Mutating a minibinder against a Pseudomonas phage tail assembly chaperone

The starting design was a helical minibinder of 92 residues that rested its first and third helices against the target, a phage tail assembly chaperone family protein (TAC) from Pseudomonas. All structures and outcomes here are a structural model's predictions, plausible but untested by experiment.

Target sequence: MELNIKSLDAAGAFVGLPVKKDIEWFSGGKKQKATVYIRLDSFQEMNRRWEDQGRGVDVFASRIAHGTCKKDGSPVFTVEDVLGTGATGRGPLCAQLTLALLDALNEVNGIKQDEAEKK

Starting binder sequence: DRINFGSNEFNILIARVAQLKSYSEEGAKKFDEKYGDDIKEIRKILEKFEEKREKGELELSEEDIEDKRKMQMIILKGYSYASRLIRELRNQ

Predicted complex (target, then binder):
Amino acid sequence: MELNIKSLDAAGAFVGLPVKKDIEWFSGGKKQKATVYIRLDSFQEMNRRWEDQGRGVDVFASRIAHGTCKKDGSPVFTVEDVLGTGATGRGPLCAQLTLALLDALNEVNGIKQDEAEKK
Amino acid sequence: DRINFGSNEFNILIARVAQLKSYSEEGAKKFDEKYGDDIKEIRKILEKFEEKREKGELELSEEDIEDKRKMQMIILKGYSYASRLIRELRNQ
Repeated sequence: MELNIKSLDAAGAFVGLPVKKDIEWFSGGKKQKATVYIRLDSFQEMNRRWEDQGRGVDVFASRIAHGTCKKDGSPVFTVEDVLGTGATGRGPLCAQLTLALLDALNEVNGIKQDEAEKK
Repeated sequence: DRINFGSNEFNILIARVAQLKSYSEEGAKKFDEKYGDDIKEIRKILEKFEEKREKGELELSEEDIEDKRKMQMIILKGYSYASRLIRELRNQ
């Protein structure tokens, strides 16, 4: 393949649109349901997480904030929203929602992690 | 307060392990066999960091930075392992 934009695009080298995931979790005394969109891993997304890690930011909060979005691609969460450290007075996300979001992120982007742990 | 000592990251790991235990006592035993000693080490590291926070010591020594890096690596590996065990149980 000659290295150019057309050949790279045809080979799937560019990251596609966010993936729709339906999630469930228990909070507020009942089962909650939501739809979230998961950004596919790209150099830009991995770099954002690497930069956060270099600043000492919580790795799970960074993954959620950068890896999830609305249908239109706009952000759902800041890192501060996830941790409950912003000016809003809200606490952190509950553990059940946090785990559900991490599951969705892993289902879309985490296959390589499982293969690495096979030894 | 602004220094991430890793306690929130550890709490997420513990929540995942508790979820694993709710699905399977055997799965929880597998996790403990593989990571139980590491969990004890992380608790000691976090105890040390909490003492530093209580004293107002916000600077991390080179040793503290390495302990934090080691702890984060273990947390991520343990999280991935517990998550894999849960996924396998869901596929039964």

The binder's Ile12, Ile75, Leu76 and Tyr79 gathered around the target's Phe60. Binder Glu9 hydrogen bonded to the backbone of target Val59, while binder Arg16 and Arg87 formed salt bridges with target Asp103 and Asp114, respectively. Each step mutated the running best binder, initially this design.

Step 1 combined Q19E and K77N, and predicted affinity was much lower. Binder Gln19 had only grazed target Leu99, and binder Lys77 had no steady partner, yet the variant could not be placed reliably. Both mutations made the binder more negative, which may suit an acidic site poorly, but the contacts did not explain so large a loss.

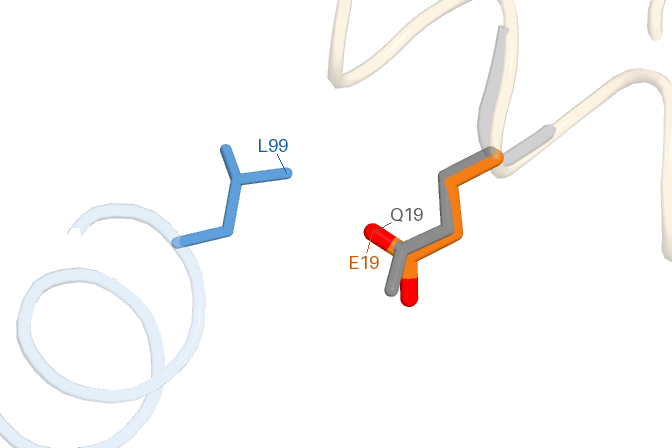
Q19E laid onto the earlier pose near target Leu99, with the old side chain gray, the new one orange and target residues blue. In every panel, a dashed line is a polar contact in that particular model; a bond that most other predictions lack is treated as absent in the text.

Step 2, Y79H, gave a far poorer predicted binder. The tyrosine had lain against the target's Phe60, Leu99 and Leu102, and with histidine no dependable pose emerged. A smaller, more polar ring probably covered this hydrophobic patch badly.

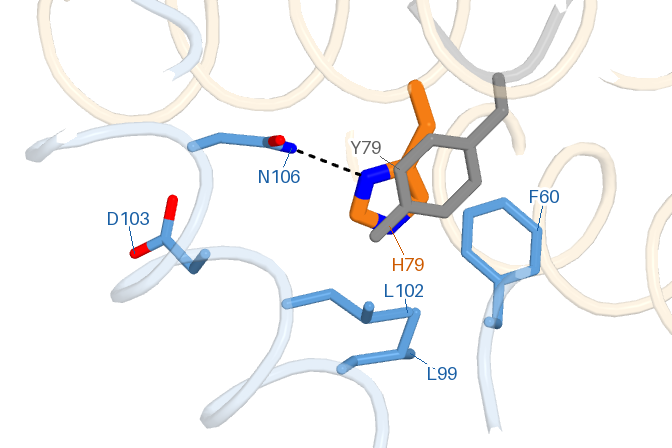
Y79H among target Phe60, Leu99, Leu102, Asp103 and Asn106.

In step 3, E9S weakened predicted binding. Serine replaced a like-charge approach to target Asp58 with hydrogen bonds, but gave up glutamate's packing and backbone hydrogen bond with target Val59. Elsewhere, binder Ile12 gained target Ala95 and binder Tyr79 lost target Leu99. In this setting, the trade apparently cost more than it returned.

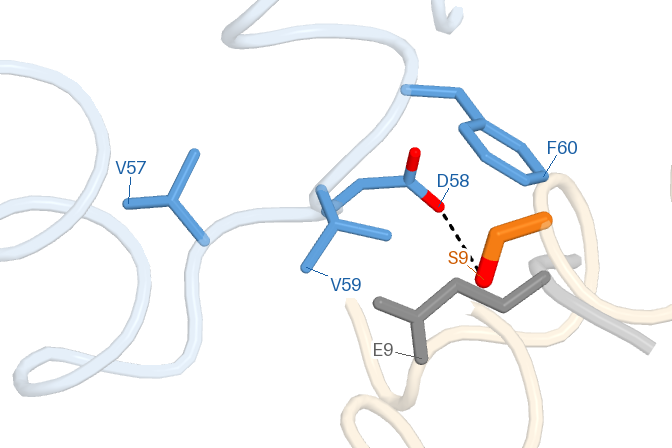
E9S beside target Val57, Asp58, Val59 and Phe60.

Step 4 paired L76W with Y79F and was disfavored by the calculation. Phenylalanine kept the tyrosine's partners, while tryptophan held target Phe60 and exchanged target Val59 for Arg63. The pose shifted, and binder Ile12 lost target Thr98. Tryptophan's bulk may have forced the shift, though the mutations were not separated.

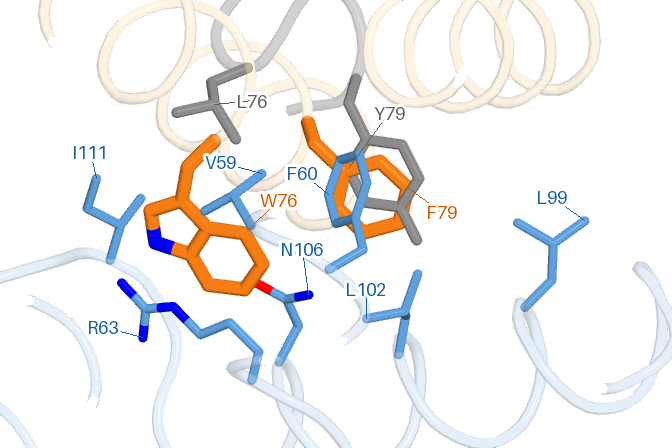
L76W and Y79F with target residues including Val59, Phe60, Arg63, Leu99 and Leu102.

With R69Q in step 5, predicted affinity was lower. The arginine had no stable contact, and glutamine merely brushed target Gly54. Binder Tyr79 lost its packing against target Leu99, but nothing at the mutated position accounted for the result.

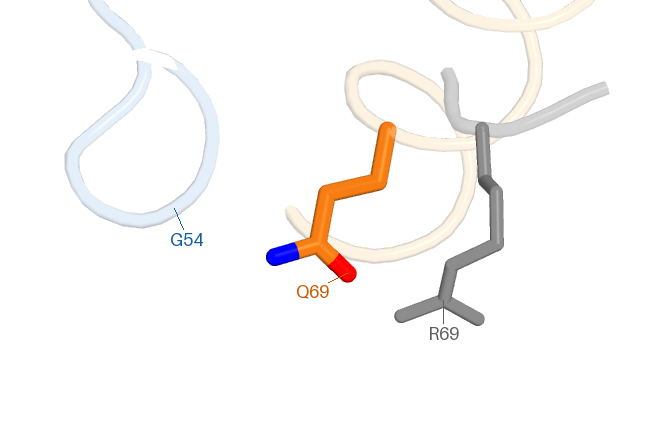
R69Q near target Gly54.

Step 6 introduced R16A and R84A, and predicted binding was much weaker. No reliable pose remained. Binder Arg16 had lain across target Leu99 and paired with Asp103, whereas binder Arg84 had only skimmed target Lys118. Losing Arg16 was therefore the likelier cause, although this pair could not prove it.

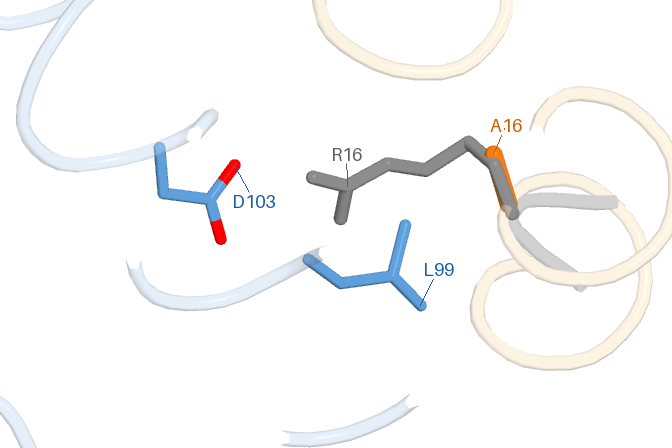
R16A laid onto the earlier pose, with target Leu99 and Asp103.

R16E, alone in step 7, was strongly disfavored by the calculation. The model again found no convincing placement. Reversing the charge removed the salt bridge and would have set one carboxylate against another at target Asp103, which suggested that this position needed a positive side chain.

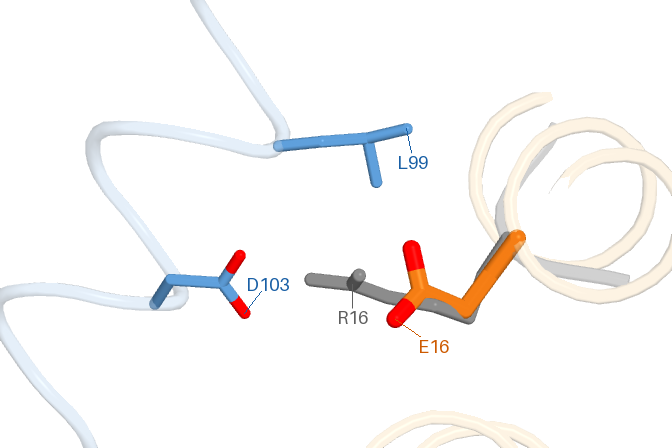
R16E laid onto the earlier pose, with target Leu99 and Asp103.

Step 8 combined N8H and L76E, and predicted affinity was higher. Where asparagine had hardly reached target Asp58 and Leu83, histidine packed against both and hydrogen bonded to Asp58. Glutamate kept the leucine's contact with target Val59 but not Phe60. The histidine ring, offering both surface and a polar partner, plausibly helped, but neither mutation was isolated. Both entered the running best.

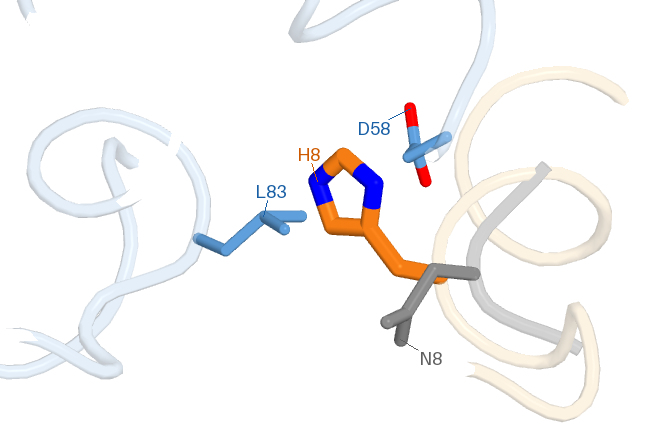
N8H with target Asp58 and Leu83.

Step 9, E9I, produced a far poorer predicted binder. Glutamate had hydrogen bonded to target Asp58 and Val59 and packed along them and Phe60; the isoleucine variant had no trustworthy pose. A branched side chain unable to hydrogen bond probably fitted badly against this exposed backbone.

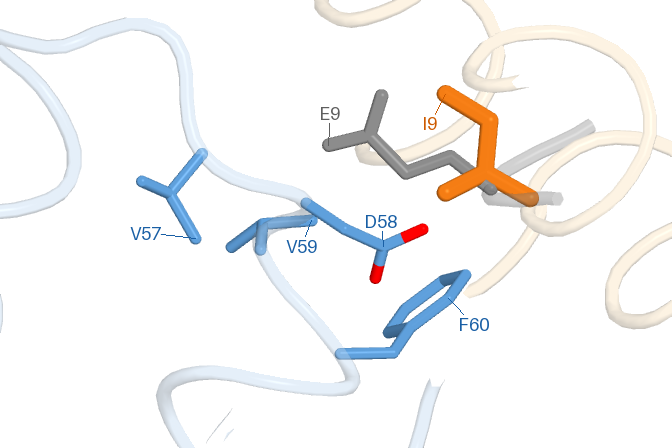
E9I beside target Val57, Asp58, Val59 and Phe60.

After I12A in step 10, predicted binding was much weaker. Isoleucine had spanned the target's Phe60, Ala95 and Thr98, and with alanine the model could not settle the complex. Trimming the side chain to a methyl group likely left a hollow in the hydrophobic center of the interface.

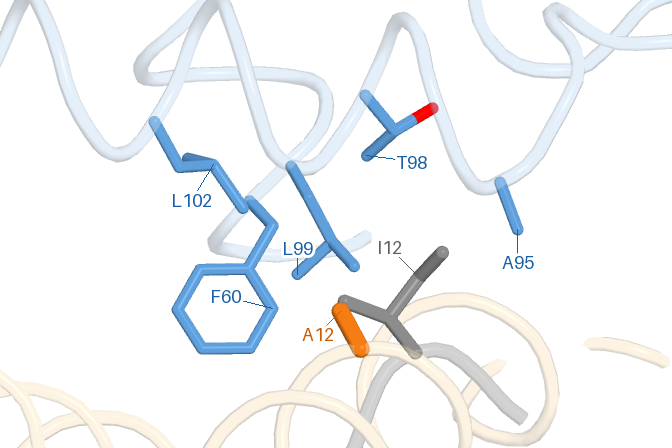
I12A among target Phe60, Ala95, Thr98, Leu99 and Leu102.

Step 11 brought together E9D, A15Y, E76A and Y81R, and predicted affinity was far lower. The shorter aspartate stayed near the like charge of target Asp58 and stopped packing against Val59. On the target, the new tyrosine covered Ala95 and Leu99, alanine met Gln113 instead of Val59, and arginine kept the contact with Glu117. Binder His8 lost target Asp58, and binder Arg87 lost its salt bridge. No single mutation could be blamed.

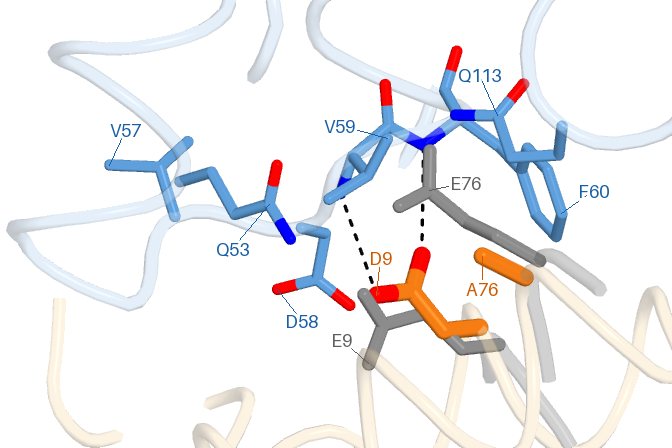
E9D and E76A with target residues including Asp58, Val59, Phe60 and Gln113.

In step 12, the calculation strongly disfavored E9S with K34R. Serine again hydrogen bonded to target Asp58 while giving up Val59. Arginine, like the lysine before it, made only glancing contact near target Glu117. These modest changes did not explain the size of the drop.

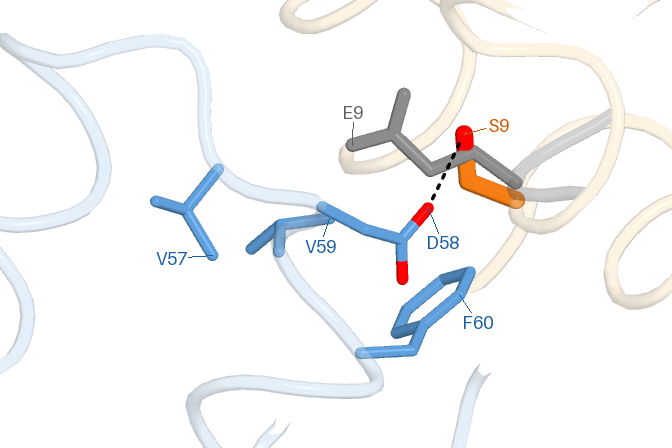
E9S beside target Val57, Asp58, Val59 and Phe60.

Step 13, F5H with Y35F, left predicted affinity about the same. Neither position had a lasting target contact before or after, consistent with the neutral result. The running best remained the design from step 8.

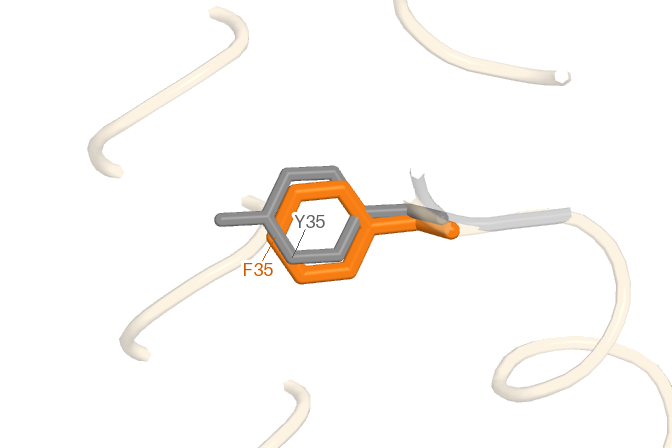
Y35F, with no target residue close enough to be drawn.

Step 14 tried R69Q again, and predicted binding was essentially unchanged. Arginine's faint contact with target Gly54 disappeared, and glutamine found no steady replacement. The mutation was not kept, but its contrast with step 5 suggested that an effect can depend on the surrounding sequence.

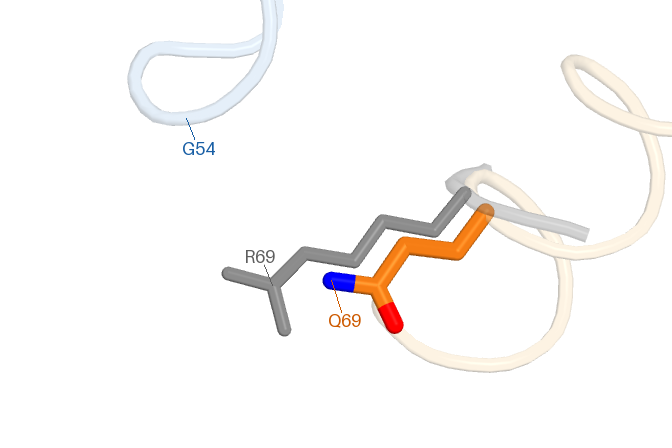
R69Q near target Gly54.

S80N, in step 15, gave a better predicted binder. Serine had hydrogen bonded to the backbone of target Gln113, whereas asparagine leaned on target Ile111. Binder Arg84 also reached that isoleucine, binder Gln72 bonded to the backbone of target Gly56, and binder Lys77 took over from Arg87 in the salt bridge to target Asp114. Binder Glu76 lost target Val59. The slightly longer side chain seemed to help by resettling the third helix, and it joined the running best.

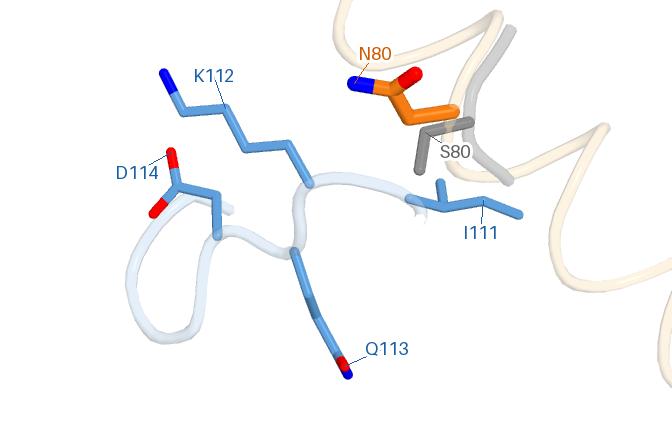
S80N with target Ile111, Lys112, Gln113 and Asp114.

Step 16 combined F5H, E9S, S22A and Y79F, and predicted binding was stronger. Binder positions 5 and 22 had no steady target contact before or after. Serine removed the like-charge pairing with target Asp58 and hydrogen bonded to it, while phenylalanine retained target Phe60, Leu99 and Leu102. Binder Ile12 gained target Ala95, and binder Gln72 packed against target Val57 and Asp58, though hydrogen bonds to the target backbone at Gly56 and Val57 were lost. E9S and Y79F had both appeared in poorer variants, so context probably mattered, and no one mutation earned the credit. All four were kept.

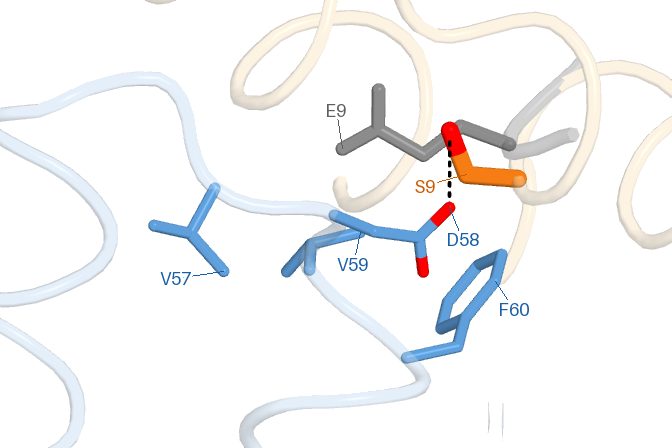
E9S beside target Val57, Asp58, Val59 and Phe60.

The design from step 16 was the best overall, carrying F5H, N8H, E9S, S22A, L76E, Y79F and S80N. Its predicted affinity was far higher than that of the start, and its interface was modelled with confidence.

Final binder sequence: DRINHGSHSFNILIARVAQLKAYSEEGAKKFDEKYGDDIKEIRKILEKFEEKREKGELELSEEDIEDKRKMQMIIEKGFNYASRLIRELRNQ

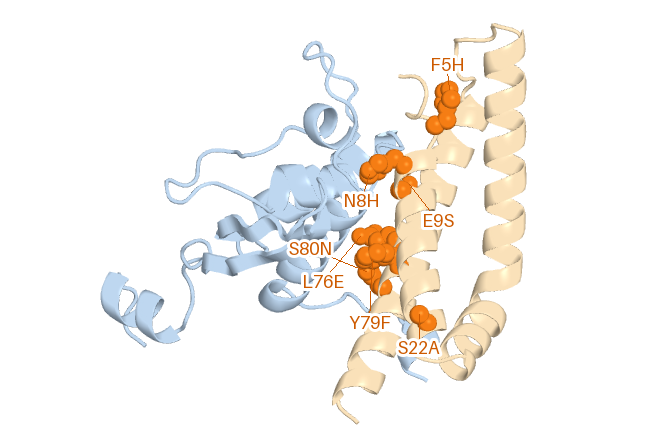
The whole final complex, with the target pale blue, the binder pale orange and side chains that differ from the start as orange spheres.

Overall, the predictions favored a binder that covered the target's hydrophobic patch at Phe60, Leu99 and Leu102. That meant a substantial aliphatic side chain at binder position 12 and tyrosine or phenylalanine at 79, with binder Ile75 alongside. At the patch's edge, they favored the long, positive Arg16 of the binder facing target Asp103. Near target Asp58, the preferred binder residues could hydrogen bond: histidine at 8 and glutamate or serine at 9, with serine succeeding only in the final combination. Along the third helix, the favored design set Asn80 against target Ile111 and paired its Glu76, Lys77 and Arg84 with target Arg49, Asp114 and Glu117, respectively.

The calculation argued against shrinking binder position 12 to alanine, reversing the charge at 16, and placing histidine at 79 or isoleucine at 9. Tryptophan at 76 and aspartate at 9 also looked unpromising, though each was seen only alongside other mutations.